An antibody Fv against a Ruminococcus albus toxin

The surface covered by the starting antibody combines a largely hydrophobic patch of β-strands with a neighbouring loop and a helix rich in charged side chains. It belongs to the toxin component of a toxin-antitoxin system from Ruminococcus albus, and the sequence may represent just one domain. All structures and outcomes here are computed, and none has been tested by experiment.

Target: MDTLNFEWDEHKNEINKKKHGLSFETATEVFYDELAILFDDPDHSDDEERFLIIGTLKSSKICIVSHCYRDNDNVIRLISARMATKSEIRYYQEGV

Starting design: VH: QVQLQESGPGLVAPSQSLSITCTVSGFSLSFYGVNWVRQPPGKGLEWLGMITLFGVAYYNSALKSRLSISKDNSKSQVFLKMNSLHTDDTARYYCARDEEHGFEYWGQGTTVTVSS VL: DIVLTQSPASLSASVGETVTITCRASGNIDDDLAWYQQKQGKSPQLLVYYASSLADGVPSRFSGSGSGTQYSLKINSLQPDDFGSYYCQHDGDPQTFGGGTKLEIK

Modelled complex:
Amino acid sequence: MDTLNFEWDEHKNEINKKKHGLSFETATEVFYDELAILFDDPDHSDDEERFLIIGTLKSSKICIVSHCYRDNDNVIRLISARMATKSEIRYYQEGV
Amino acid sequence: QVQLQESGPGLVAPSQSLSITCTVSGFSLSFYGVNWVRQPPGKGLEWLGMITLFGVAYYNSALKSRLSISKDNSKSQVFLKMNSLHTDDTARYYCARDEEHGFEYWGQGTTVTVSS
Amino acid sequence: DIVLTQSPASLSASVGETVTITCRASGNIDDDLAWYQQKQGKSPQLLVYYASSLADGVPSRFSGSGSGTQYSLKINSLQPDDFGSYYCQHDGDPQTFGGGTKLEIK
């Protein structure tokens, strides 16, 4: 079993909990969804790249996590997380 | 401050194409999708379609053959194109930010009249 | 696609009265229903989401209720600012709107 390494700004985690009802701790679960869909920023010319992942939580709910990679791609840094909208759920379901 | 603003042609002839631009501020199109809704004069609201943050568009099935939704994240703009206009396409056209629960943020709308 | 039927289509009432507007869905929508107020010449404004949750800044005299296929918006103690049109919406895939209810001053 491979263990992924995560980090985040705890102040942003508190804001995210208040805004979206979703902790970054819980949001890490999406990275273990084998059917999750990963996206680049559409503008790929920048040095620092951000990514979005859409996938399932252990609760079976679907969320979207904005993240980047640190430490030579060994650490996943969470930036924001929220539950998927109905159209985003459709996108995930149709891509599976 | 989340804001959306529609800009369109006002008057368009039948059989021509409609292009409307939704310009957003206070949020990023990299993190939120946008819905399009129209309202004919004196009538109710009709959902036209949406574009996800991922750049994938979904459409009202009755109108799908005539609609195209695209965006440019760097310009903070979403584009609605509708082909083969008919006088029944006369309406106020709105964009609204995609949300988990209902649409909280709407533009002011832009009126498009399809007439000879 | 879900079809939403609002009733009544129009309603006259006086300031201080309580009114109820209904929205019936053609199938179970599991509380994925929102209510909007629209003043003439203005954009719709979200009042209620998830059938019964009030949007930020909406007065508590507004309340939503219902489940399954039957939903209602109740406005207690009508104020002059409450007159306008009201729409229900199935926040689903696809998005659909009810036909609207026009609330006029008596």

Binder residues carry H: for the heavy chain or L: for the light chain, while target residues have no prefix. Numbering runs sequentially along each chain. At the start, H:Phe31 and H:Phe54 lie against the strands, H:Asp98 hydrogen-bonds to Thr85 in the loop, and L:Asp32 and L:Asp93 form salt bridges with Lys86 and Arg90 on the helix. Each step modifies the best design so far and is compared with it.

The first step combines H:Tyr58Phe, L:Asp32Leu and L:Asp91Glu, and it ranks worse. Without its hydroxyl, H:Phe58 cannot hydrogen-bond to the Tyr91 backbone, and it also leaves Arg90. L:Leu32 gives up the salt bridge to Lys86, and L:Glu91 finds no lasting partner. Losing two polar links plausibly explains the result.

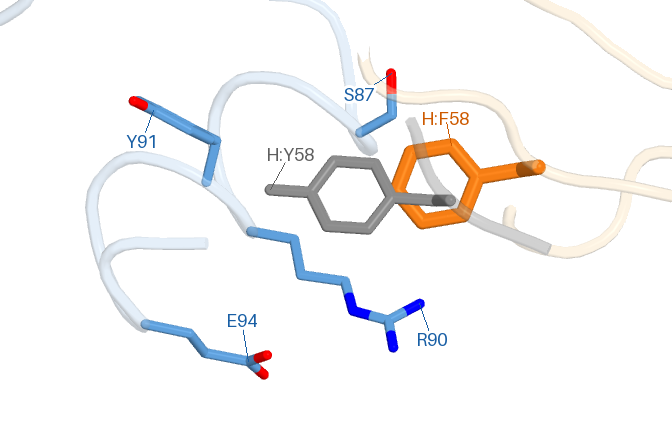
H:Tyr58Phe beside Ser87, Arg90, Tyr91 and Glu94, with the old side chain in gray, the new one in orange and target residues in blue. The close-ups each come from a single predicted structure, whose polar contacts are dashed; the text follows the consensus of the predictions, so the two can differ.

With H:Phe54Arg, H:Glu99Leu, H:Glu100Asp and H:Phe103Ala, the design comes out far behind in the prediction. No reliable binding arrangement emerges, so there are no new contacts to inspect. One suspect is the charged arginine replacing a ring that sat against hydrophobic Phe39, Ile54 and Tyr91, though the other swaps may contribute.

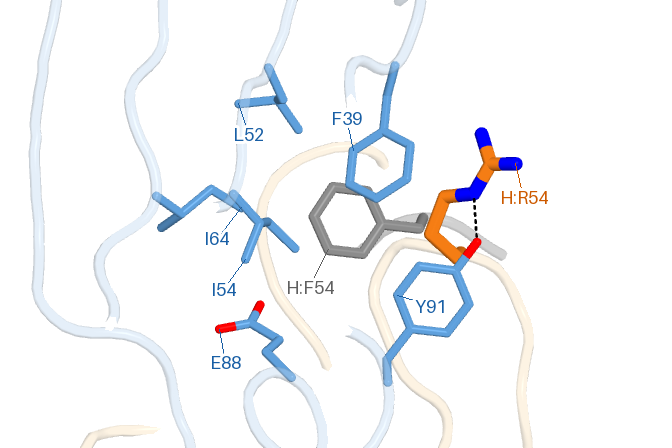
H:Phe54Arg with Phe39, Leu52, Ile54, Ile64, Glu88 and Tyr91.

Step three makes H:Tyr32Asp, H:Asp98Leu, H:Glu99Lys and L:Gly92Leu, and predicted binding is much weaker. Again the antibody cannot be placed with confidence. Leucine cannot reproduce the side-chain hydrogen bonding of H:Asp98 at Thr85, which may matter, since the other three positions only grazed the target.

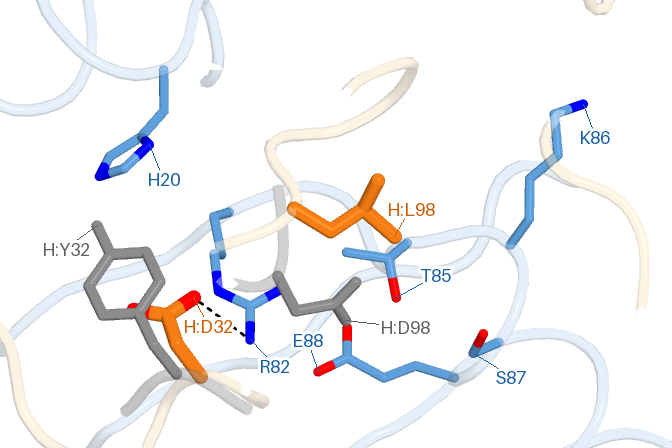
H:Asp98Leu and H:Tyr32Asp near His20, Arg82, Thr85 and Glu88.

H:Leu53Lys, H:Val56Leu and L:Asp91Asn together rank far worse, and the position of the antibody is uncertain. H:Leu53 had rested on Glu88 and H:Val56 on Tyr91. A lysine near Glu88 looks attractive on paper, but charge pairing also needs suitable geometry, and the contacts do not reveal what goes wrong.

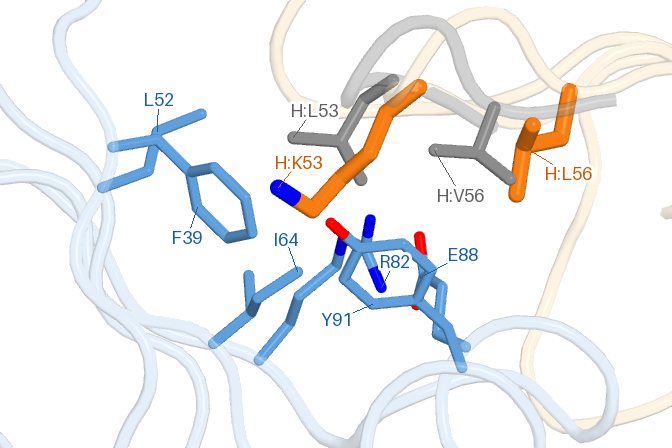
H:Leu53Lys and H:Val56Leu near Ile64, Glu88 and Tyr91.

Next come H:Phe31Trp, L:Asp91Asn and L:Asp93Asn, and the design is predicted to bind far better. The larger indole keeps the contacts with Leu52 and Ser66 and extends across Ile64, Val65, Ser80, Ala81 and Arg82, while the backbone hydrogen bond to Arg82 survives. L:Asn93 trades its salt bridge for a hydrogen bond to the Lys86 backbone and still touches Arg90; L:Asn91 remains peripheral. Fuller coverage of the strands is the likeliest benefit, though it is not tested alone. All three swaps carry forward.

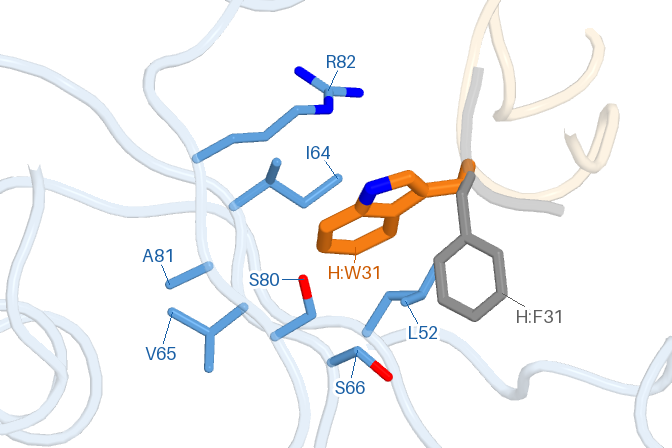
H:Phe31Trp with Leu52, Ile64, Val65, Ser66, Ser80, Ala81 and Arg82.

Step six pairs H:Phe54Tyr with H:Tyr58Phe and ranks much worse. H:Tyr54 retains Phe39 and Tyr91 but loses Ile54, Ile64 and Glu88, perhaps because a hydroxyl is awkward to bury among the isoleucines. H:Phe58 now only brushes Ser87 and Arg90. Two chemically modest swaps thus loosen both rings.

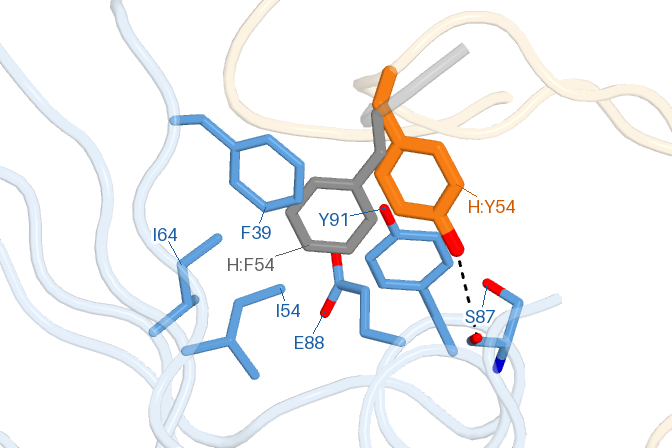
H:Phe54Tyr with Phe39, Ile54, Ile64, Glu88 and Tyr91.

Predicted binding is weaker with H:Ser30Asn, H:Glu99His and L:Asn93Asp. H:Ser30 hydrogen-bonded to both Asp41 and Asp43, whereas asparagine reaches only Asp43. L:Asp93 regains the Arg90 salt bridge but loses the bond to the Lys86 backbone, and H:His99 makes only glancing contacts. Packing on Ala81 and Ile64 also thins, so the cost may be spread out.

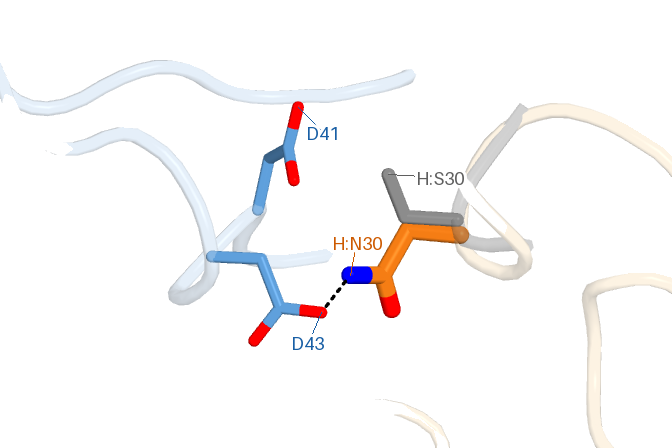
H:Ser30Asn beside Asp41 and Asp43.

In step eight, H:Thr52Ile and L:Asn91Tyr come out ahead in the prediction. Both old side chains hardly reached the target. Now H:Ile52 lies against Ser87, Glu88 and Tyr91, L:Tyr91 rests on Lys86, and H:Phe54 exchanges Glu88 for Leu52. Charged residues have hydrocarbon stems, which probably lets this helix accept nonpolar packing. Both swaps join the best design so far.

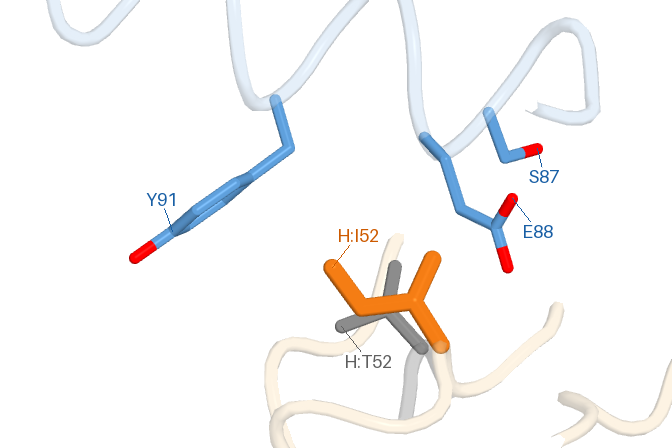
H:Thr52Ile beside Ser87, Glu88 and Tyr91.

Trying H:Trp31Tyr with L:Asp32Glu gives a design that ranks worse. L:Glu32 preserves the packing and salt bridge at Lys86. H:Tyr31 keeps the backbone bond to Arg82, but its packing shrinks to Leu52 alone, which points to the smaller ring as the main cost.

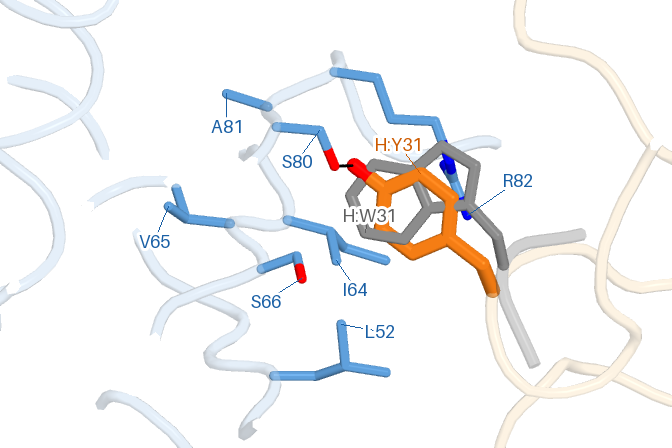
H:Trp31Tyr with Leu52, Ile64, Val65, Ser66, Ser80, Ala81 and Arg82.

H:Ser28Asp and L:Asn93Phe leave predicted binding about the same. H:Asp28 gains a hydrogen bond to His44, and H:Tyr58 finds one to Glu94. L:Phe93 adds packing on Ser87 but gives up the hydrogen bond that asparagine was making to Arg90. Gains and losses may cancel, and neither swap is kept.

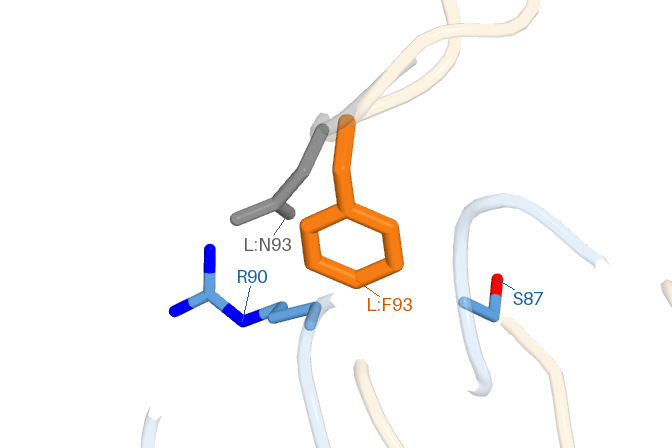
L:Asn93Phe beside Ser87 and Arg90.

Step eleven, with H:Trp31Tyr, H:Ile52Thr, H:Val56Thr and L:Asp32Gly, falls behind in the prediction. This time H:Tyr31 hydrogen-bonds to Ser80, yet it still misses Ile64, Val65 and Ala81. H:Thr52 only skims Ser87, and L:Gly32 has no side chain to offer Lys86. H:Thr56 stays on Tyr91. The new hydrogen bond appears too little to offset the losses.

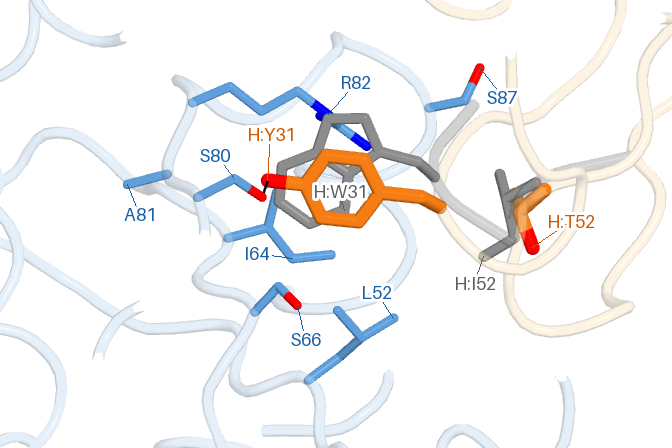
H:Trp31Tyr and H:Ile52Thr with Leu52, Ile64, Ser66, Ser80, Arg82 and Ser87.

With H:Tyr58Ala and H:Glu100Ala, the antibody is predicted to bind far worse. The tyrosine had covered Ser87 and Arg90, and the glutamate had lain against Met83. A methyl group is too short to do more than graze either site. These edge contacts seem important, although their shares cannot be separated.

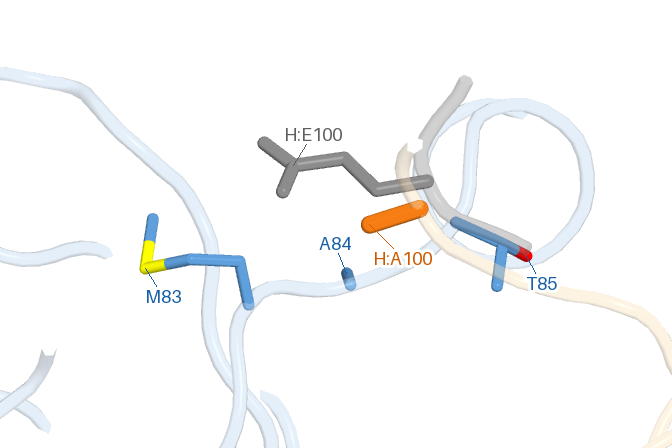
H:Glu100Ala beside Met83, Ala84 and Thr85.

Reverting two positions through H:Ile52Thr and L:Asn93Asp ranks worse. L:Asp93 turns the hydrogen bond with Arg90 into a salt bridge, but H:Thr52 withdraws from Glu88 and Tyr91, and H:Phe54 loses Leu52. An exposed salt bridge competes with water, so it may repay little of the lost packing.

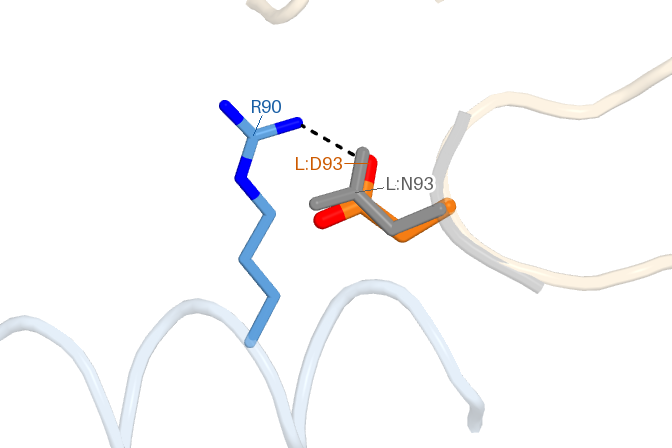
L:Asn93Asp beside Arg90.

Step fourteen brings H:Trp31Phe, H:Ile52Thr and H:Glu100Pro, and predicted binding weakens. H:Phe31 covers much of the tryptophan's site but misses Val65 and Ala81, while H:Thr52 again falls short of the helix. H:Pro100 holds Met83 and adds Thr85, so the first two swaps are the likelier causes.

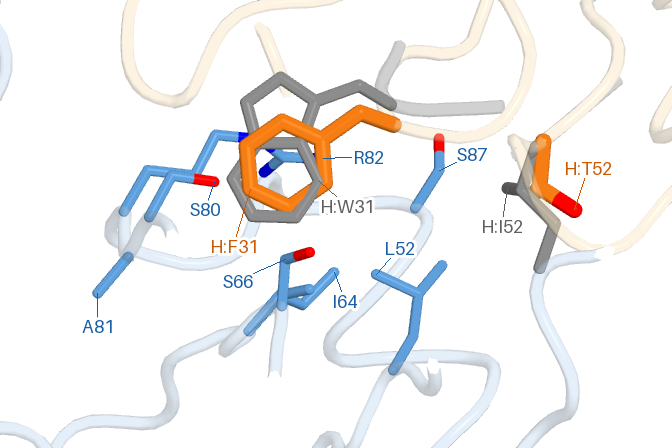
H:Trp31Phe and H:Ile52Thr with Leu52, Ile64, Ser80, Ala81, Arg82 and Ser87.

H:Met50Val, H:Ile52Val, H:Leu53Pro and H:Phe54Trp, all in or beside the second heavy-chain binding loop, rank better. H:Trp54 keeps Phe39, Ile64 and Tyr91 and gains Glu88, while releasing Leu52 and Ile54. H:Val50 stays on Ser87, H:Val52 on Ser87 and Glu88, and H:Pro53 on Glu88, though the latter two lose Tyr91 and Ile64 respectively. H:Asp98 also no longer sits close to the like-charged Glu88. Contacts alone do not explain the gain; reduced repulsion or a loop stiffened by proline might contribute. All four swaps carry forward.

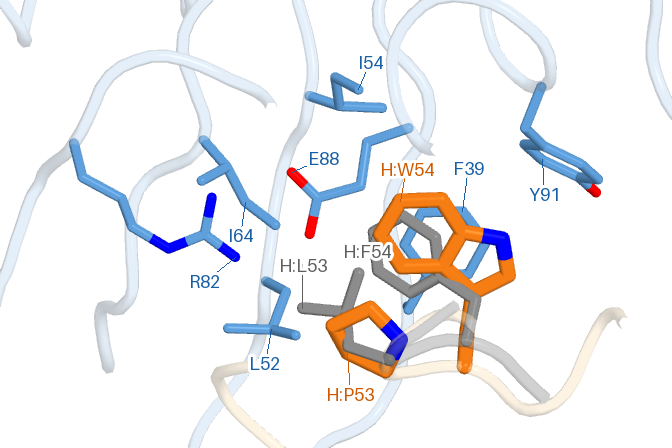
H:Phe54Trp and H:Leu53Pro with Phe39, Leu52, Ile54, Ile64, Glu88 and Tyr91.

The design carrying H:Glu99Tyr and L:Asn93Asp is predicted to bind worse. H:Tyr99 scarcely meets Thr85 and loses the glutamate's faint contact with Lys86, while L:Asp93 adds the Arg90 salt bridge. These contacts offer no clear reason for the decline. Every return to L:Asp93 has ranked worse, but always alongside other swaps.

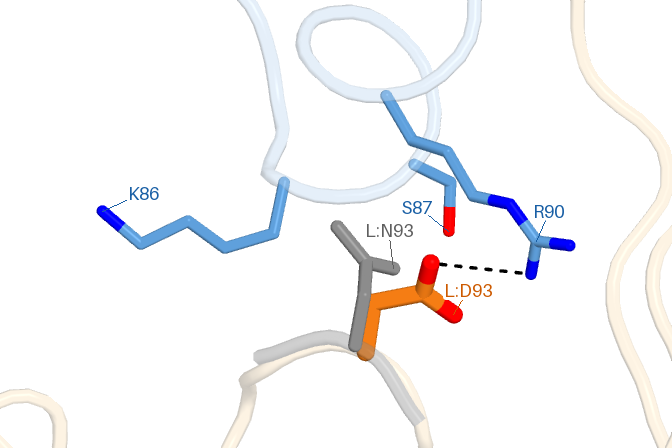
L:Asn93Asp with Lys86, Ser87 and Arg90.

Step seventeen makes H:Asp98Asn and L:Gly92Arg and comes out far behind in the prediction. H:Asn98 hydrogen-bonds to Ser87 instead of Thr85, and L:Arg92 puts a positive charge near Arg90. The antibody shifts on the target, and H:Trp31 loses Ile64, Val65 and Ser80. Either the lost anchor or the repulsion could drive this movement.

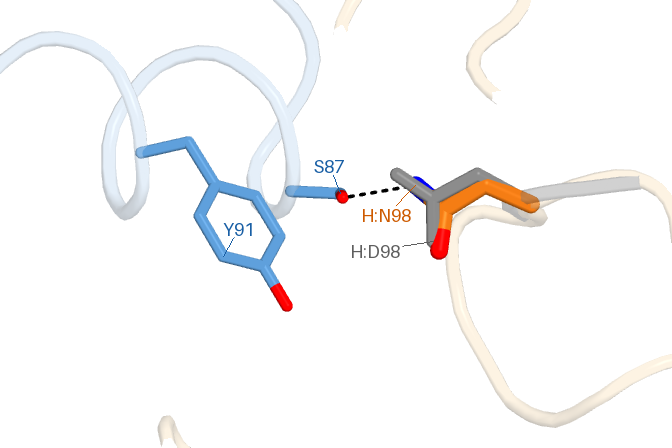
H:Asp98Asn near Ser87 and Tyr91, with the old binder superimposed on the new pose.

The best design overall comes from step fifteen. It ranks far better than the start and has a confidently predicted interface, carrying H:Trp31, H:Val50, H:Val52, H:Pro53, H:Trp54, L:Tyr91 and L:Asn93.

Final design: VH: QVQLQESGPGLVAPSQSLSITCTVSGFSLSWYGVNWVRQPPGKGLEWLGVIVPWGVAYYNSALKSRLSISKDNSKSQVFLKMNSLHTDDTARYYCARDEEHGFEYWGQGTTVTVSS VL: DIVLTQSPASLSASVGETVTITCRASGNIDDDLAWYQQKQGKSPQLLVYYASSLADGVPSRFSGSGSGTQYSLKINSLQPDDFGSYYCQHYGNPQTFGGGTKLEIK

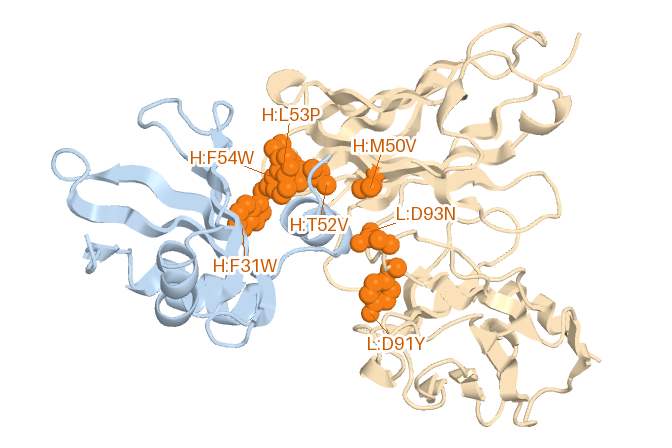
The whole final complex, with the target in pale blue, the binder in pale orange and side chains that differ from the start as orange spheres.

The predictions favor large aromatic side chains on this target's strands: tryptophan at H:31, spanning Leu52, Ile64 to Ser66 and Ser80 to Arg82, and tryptophan or phenylalanine at H:54, against Phe39, Ile64 and Tyr91. Along the helix they favor valine or isoleucine at H:52, tyrosine at H:58 and L:91, an acid at L:32 for Lys86, and a neutral residue at L:93 beside Arg90. On the loop they favor keeping H:Asp98 at Thr85 and enough side chain at H:100 to cover Met83.

Designs fare worse in the predictions with smaller rings at H:31, a hydroxyl or charge at H:54, a return to threonine at H:52, a trimmed H:58, a replaced H:Asp98, or a positive charge near Arg90. Since every step changes several residues, each of these preferences remains an inference from combinations.